The target is bacterial 7,8-dihydroneopterin aldolase.

Target sequence: MNLCWLRIHNAEFYAYHGAKDAERLLGGKFQVDAELCYDAEPAVRSDSLRSALNYEQVLECIHHVVYENSYHLLETLAHRLLVALFQQFPILRQARVRVRKLYVPLRYAVEYIEIEQSADRSIFEASRAEAGEEKPMSK

Starting binder sequence: GYLEREIAENQWLVEQVKDLIKDLRELIRELRANRSLSAAERREQVRILQNRIEYFQGRIVFHKQEIERLKRRL

Here is the predicted structure of the unmutated complex.
Amino acid sequence: MNLCWLRIHNAEFYAYHGAKDAERLLGGKFQVDAELCYDAEPAVRSDSLRSALNYEQVLECIHHVVYENSYHLLETLAHRLLVALFQQFPILRQARVRVRKLYVPLRYAVEYIEIEQSADRSIFEASRAEAGEEKPMSK
Amino acid sequence: GYLEREIAENQWLVEQVKDLIKDLRELIRELRANRSLSAAERREQVRILQNRIEYFQGRIVFHKQEIERLKRRL
């Protein structure tokens, strides 16, 4: 076994997530970090992208989740990212995602707001079995 | 129709952002007068708020331009 961490840093998006109507209409700058653990032994042995966690496909997955819906909570977006990553990449053993909202429309001197969520595959699959199915989030 | 609705939404949004900027400017005034903070702390917090005001001023310009673009399509 050869555990490897693929790390995506500061993937930037302009998207329309937020709890207030004005936030969702205005949009905002968001950043996503992803830290993804998988067994790289097959990829190292074969020197083949087909046996690795393909970072272009990871970025495409993240991009799709960020733009497919408008969520009220950063926690919901982070959760949807974890779900999509575990579902699309069976090789994935553990994942951690961070979602940052820059230039928040708040009356405080904070630089950004960040939510971090993580799971391993066994915990993820157990929680999915208890929940039954995914539900679309309202705008 | 939908063009008039989008114009009204952009107009409403501009007013919401203007109110936010007003509140952020007020907060900057309070921070500059706050003698419980070090000078370095005051400067950093003011920098954060000034950058945010600049960002939202740009968003106001963008949405005002969007309003004009939409009006030309009526």

All structures and binding effects described here are predicted by computation, not measured in a laboratory.

The first candidate carries L24D, in the binder's first helix, and our model estimates that it boosts binding. The leucine only grazes target loop residues L106 and R107, and the aspartate grazes L106 alone. Elsewhere, binder I48 gains contact with target V110, while binder L20 and D23 lose their packing against target R107, and D23 its salt bridge. A polar side chain may suit this lightly buried position, but the contacts do not clearly explain the gain. L24D is carried forward.

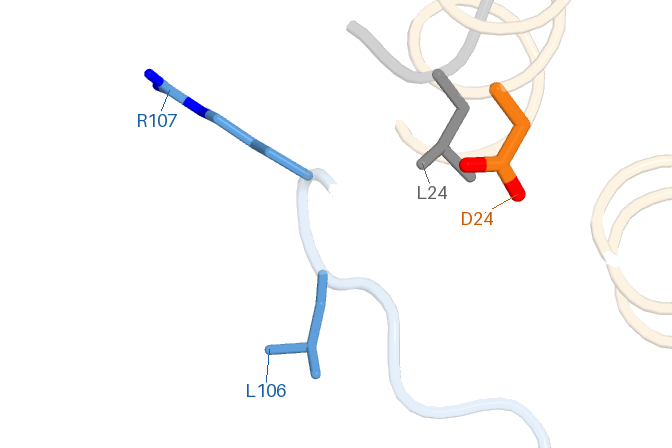
L24D beside target L106 and R107, with the old side chain in gray, the new one in orange and target residues in blue. Here and below, any dashes link polar atoms that lie close in one sampled model; only those that persist from model to model count as bonds in the text.

If the binder is further changed by Q16L and L20Y, both in the first helix, it is predicted to bind more strongly. Binder Q16 has no steady partner, whereas L16 brushes target A22. At position 20, tyrosine rests on target P105 just as leucine does. Aromatic rings often pair well with proline, and L16 adds nonpolar surface, so either change could contribute. Both join L24D in the best design so far.

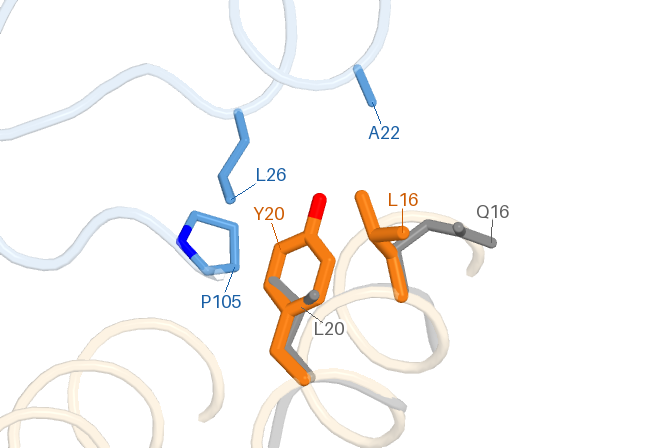
Q16L and L20Y with target A22, L26 and P105.

For the L49V candidate, changed in the second helix, the predicted strength of binding stays about the same. Valine keeps the leucine's contact with target A109, and binder Y20 picks up target L26. A smaller nonpolar group seems sufficient against the alanine's methyl, but the change is not kept.

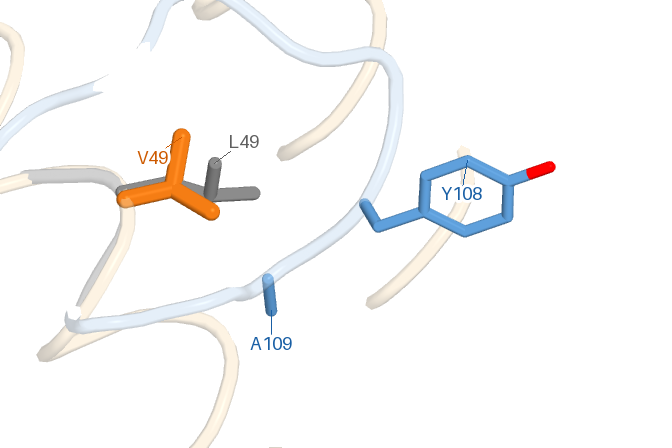
L49V with target Y108 and A109.

Our model estimates that Q45R, a helical turn away, leaves binding essentially unchanged. Glutamine and arginine both lie against target A109, and the added positive charge finds no salt bridge. The contact probably needs only the hydrocarbon stem that the two side chains share. Q45 stays.

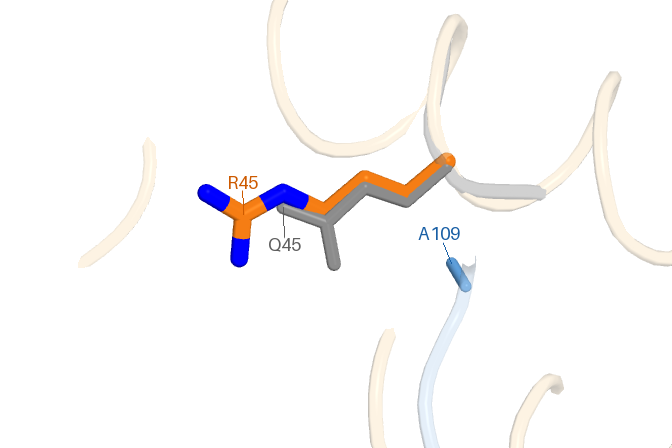
Q45R with target A109.

With E9L in the first helix and R52L in the second, the binder is expected to bind far less strongly. In the best design so far, E9 lies against target L25, while R52 rests on target Y103 and V104 and hydrogen-bonds to the backbone of V104, L106 and Y108. The candidate docks differently, with L9 against target Y14, L26 and G27, and L52 only skimming target Y108 and A109. A leucine side chain cannot supply arginine's hydrogen bonds, but this pair alone cannot show how the loss divides between the changes. Neither is kept.

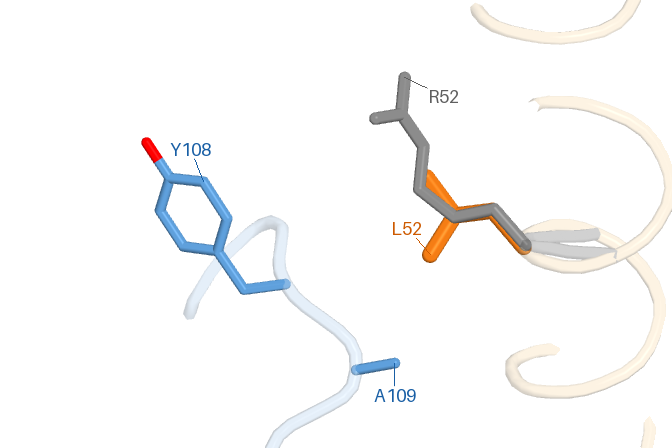
R52L with target Y108 and A109, the old binder laid onto the candidate's pose.

For the I48V candidate, the computed strength of binding persists at about the same level. From the second helix, valine reaches target A109, V110 and E111, as isoleucine does. The extra carbon appears dispensable, though removing it offers no advantage, and I48 remains.

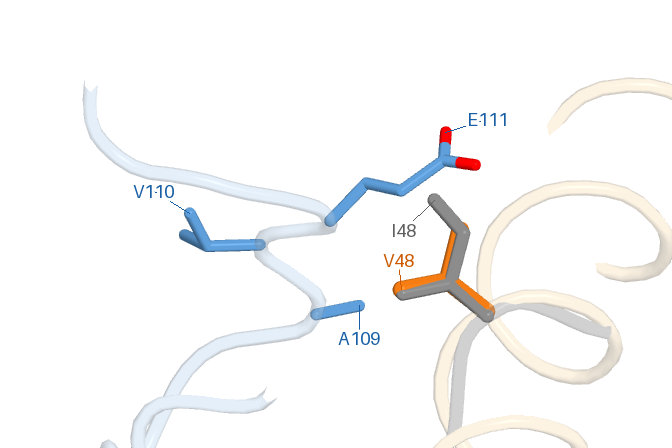
I48V with target A109, V110 and E111.

Our model estimates that N51D, also in the second helix, makes little difference to binding. Asparagine and the similarly shaped aspartate each make only glancing contact with target Y103, so the new charge probably lies too far toward the rim to matter. The change is set aside.

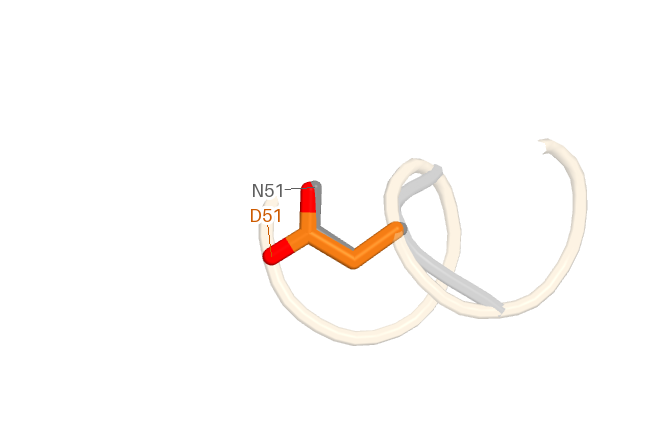
N51D, with no target residue near enough to be drawn.

If the binder receives E9L alone, it is predicted to bind far less strongly. Where glutamate sits against target L25, leucine leaves the binder without a reliable placement, so no new contacts can be read. This change is therefore damaging even with binder R52 intact. Although its target neighbor is nonpolar, position 9 seems to need something that leucine lacks, perhaps charge or polarity. E9 is retained.

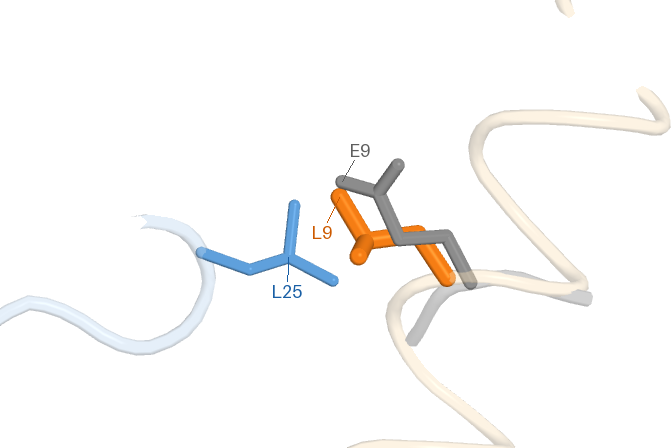
E9L with target L25, the candidate laid onto the earlier design's pose.

For the R52W candidate, the predicted strength of binding shrinks sharply. Tryptophan still meets target Y103 and V104 and adds V110, but the hydrogen bonds to the target's backbone disappear. Binder Y20 gains target L26, and binder F56 trades target P105 for Y103. Arginine's flexible chain ends in a group well suited to donating hydrogen bonds to backbone carbonyls, and a bulky ring apparently cannot compensate with packing. R52 stays.

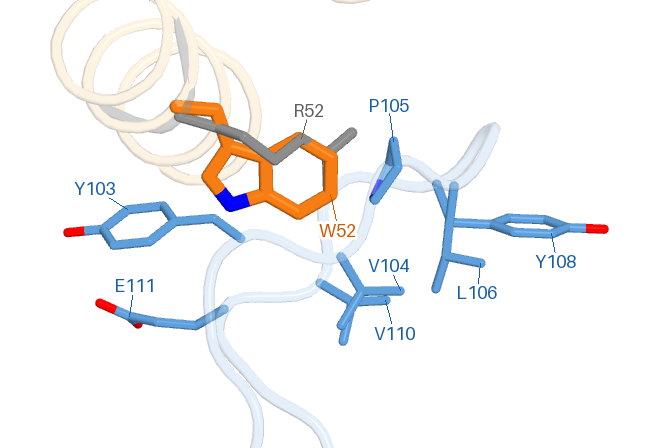
R52W with target Y103, V104, P105, L106, Y108, V110 and E111.

Our model estimates that L49V and R59H, together in the second helix, diminish binding. V49 again keeps the contact with target A109, and since that change is neutral alone, R59H is the likely cause. Yet histidine preserves arginine's hydrogen bond and packing with target Y14, and even adds target L26. The contacts do not explain the loss, though arginine's length or positive charge may matter. Both changes are dropped.

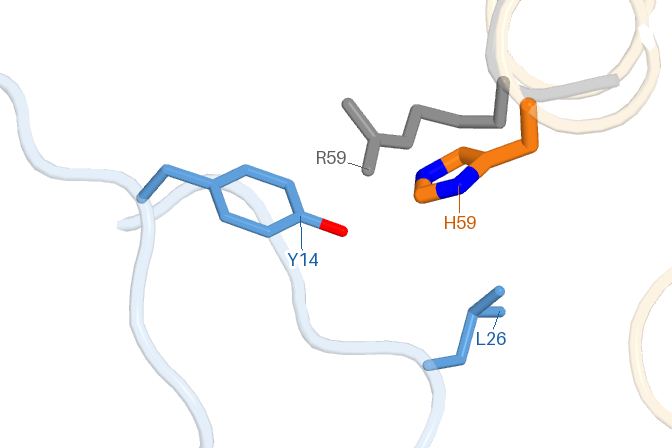
R59H with target Y14 and L26.

Trimmed by Y20A, the binder is expected to hold the target less strongly. Tyrosine lies against target P105, which alanine scarcely reaches. This suggests that position 20 needs enough bulk to cover the proline, although it does not establish whether tyrosine outperforms the original leucine. Y20 is kept.

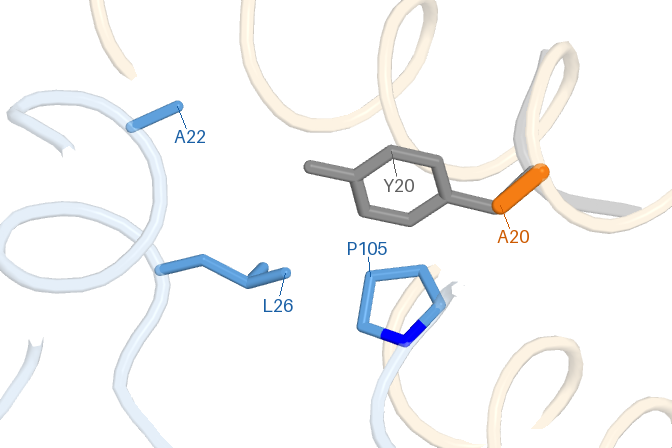
Y20A with target A22, L26 and P105.

For the E9M candidate, the modelled strength of binding falls steeply. The binder again adopts a different pose, with methionine against target Y14 and L26 in place of glutamate's contact with target L25. Both nonpolar replacements thus unsettle the original arrangement. One inference is that a charged residue here discourages competing placements that a greasy side chain allows. E9 remains.

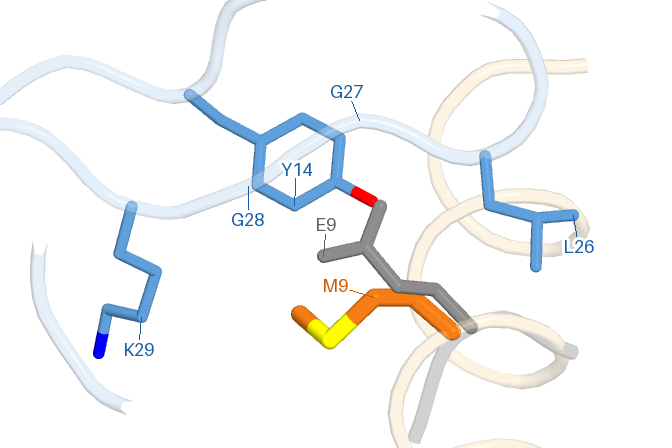
E9M with target Y14, L26, G27, G28 and K29, the old binder laid onto the candidate's pose.

Our model estimates that R52V weakens binding. Valine retains contact with target Y103 but loses V104 and the hydrogen bonds to the loop's backbone. Every replacement tried for R52 lacks those bonds, which supports their importance. The penalty is smaller than with tryptophan, perhaps because a small side chain is easier to accommodate. The change is not kept.

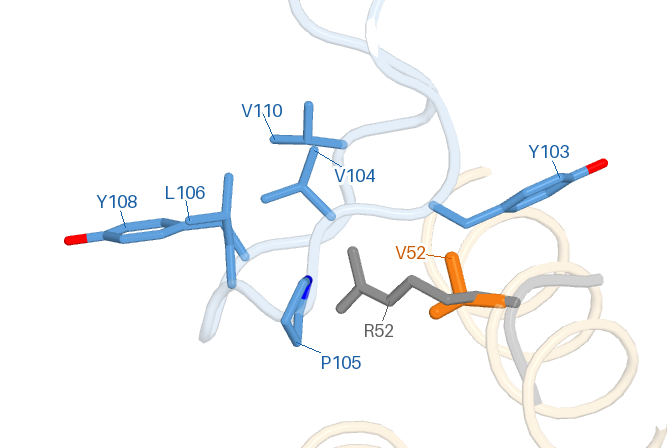
R52V with target Y103, V104, P105, L106, Y108 and V110.

If the second helix takes both Q45F and R59Y, the binder is predicted to bind less strongly. F45 meets target A109 as glutamine does. Y59 gives up target Y14, instead lying against target L26 and hydrogen-bonding to the backbone of G27. Binder D23 also regains target R107, and binder Y55 forms a hydrogen bond to the backbone of target K29. Losing arginine at position 59 is a plausible cause, in keeping with the histidine candidate, but neither change is tested alone. Neither is carried forward.

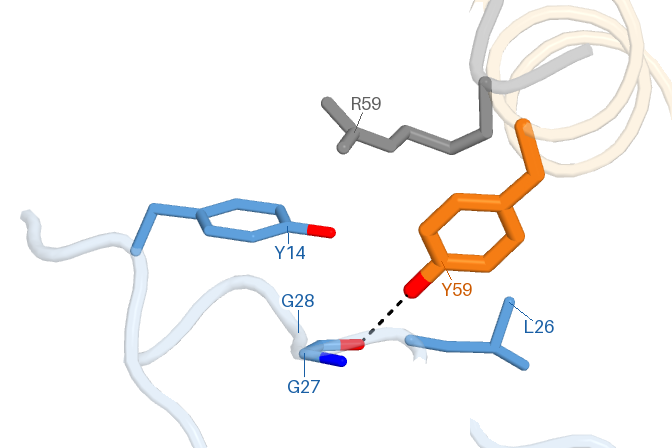
R59Y with target Y14, L26, G27 and G28.

For the L49F candidate, the predicted strength of binding holds roughly steady. The ring keeps target A109 and extends to target Y108, while binder L27 loses Y108 and binder R52 gains target P105. One binder residue seems simply to take over another's contact, and L49 stays.

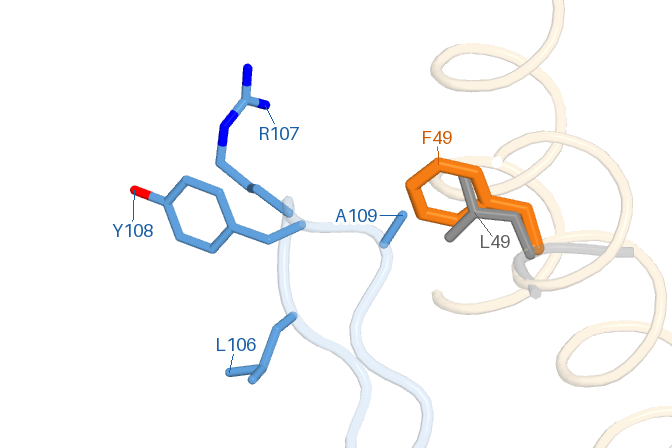
L49F with target L106, R107, Y108 and A109.

Our model estimates that D23S, in the first helix, does not appreciably alter binding. Aspartate and serine both merely brush target R107, and binder W12 loses its contact with target A22 at no evident cost. The salt bridge from D23 is already absent in the best design so far, which may explain why the charge is expendable. The change is not adopted.

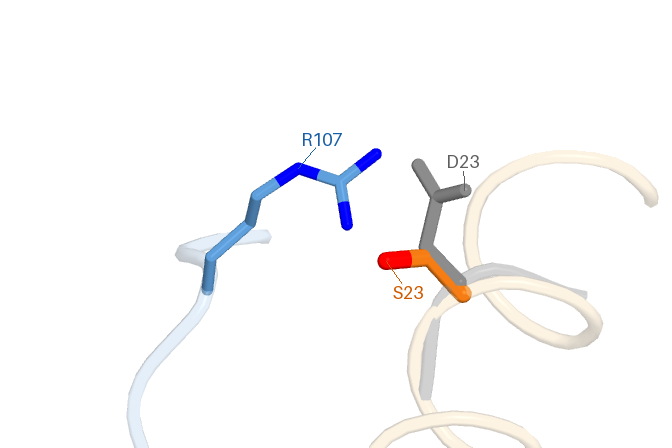
D23S with target R107.

The best design overall carries Q16L, L20Y and L24D. It is predicted to bind far better than the starting design, and its interface is modelled with confidence.

Final binder sequence: GYLEREIAENQWLVELVKDYIKDDRELIRELRANRSLSAAERREQVRILQNRIEYFQGRIVFHKQEIERLKRRL

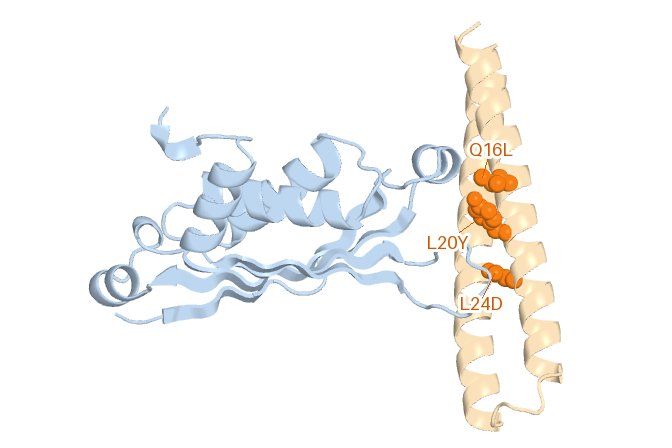
The whole final complex, with the target in pale blue, the binder in pale orange and the side chains that differ from the start as orange spheres.

The predictions favor a binder that engages both the target loop from Y103 to E111 and the patch formed by target Y14, A22, L25 and L26. At binder position 52 they favor arginine, which hydrogen-bonds to the loop's backbone. They also favor glutamate at position 9, beside target L25, and a large side chain such as tyrosine at position 20, over target P105. Arginine appears preferable at position 59, against target Y14, although that evidence comes from paired changes. Aspartate is favored over leucine at position 24, while leucine at 16 is supported only in company with Y20.

Binder W12, L13, V17, L27, Y55 and F56 supply further packing, and binder R47 forms a salt bridge with target E111, but their preferences are untested. Binder positions 23, 45, 48, 49 and 51 tolerate the single changes tried without benefiting from them. The predictions argue against nonpolar replacements at binder positions 9 and 52, against shrinking position 20 to alanine, and probably against histidine or tyrosine at 59, even where such changes bring new contacts.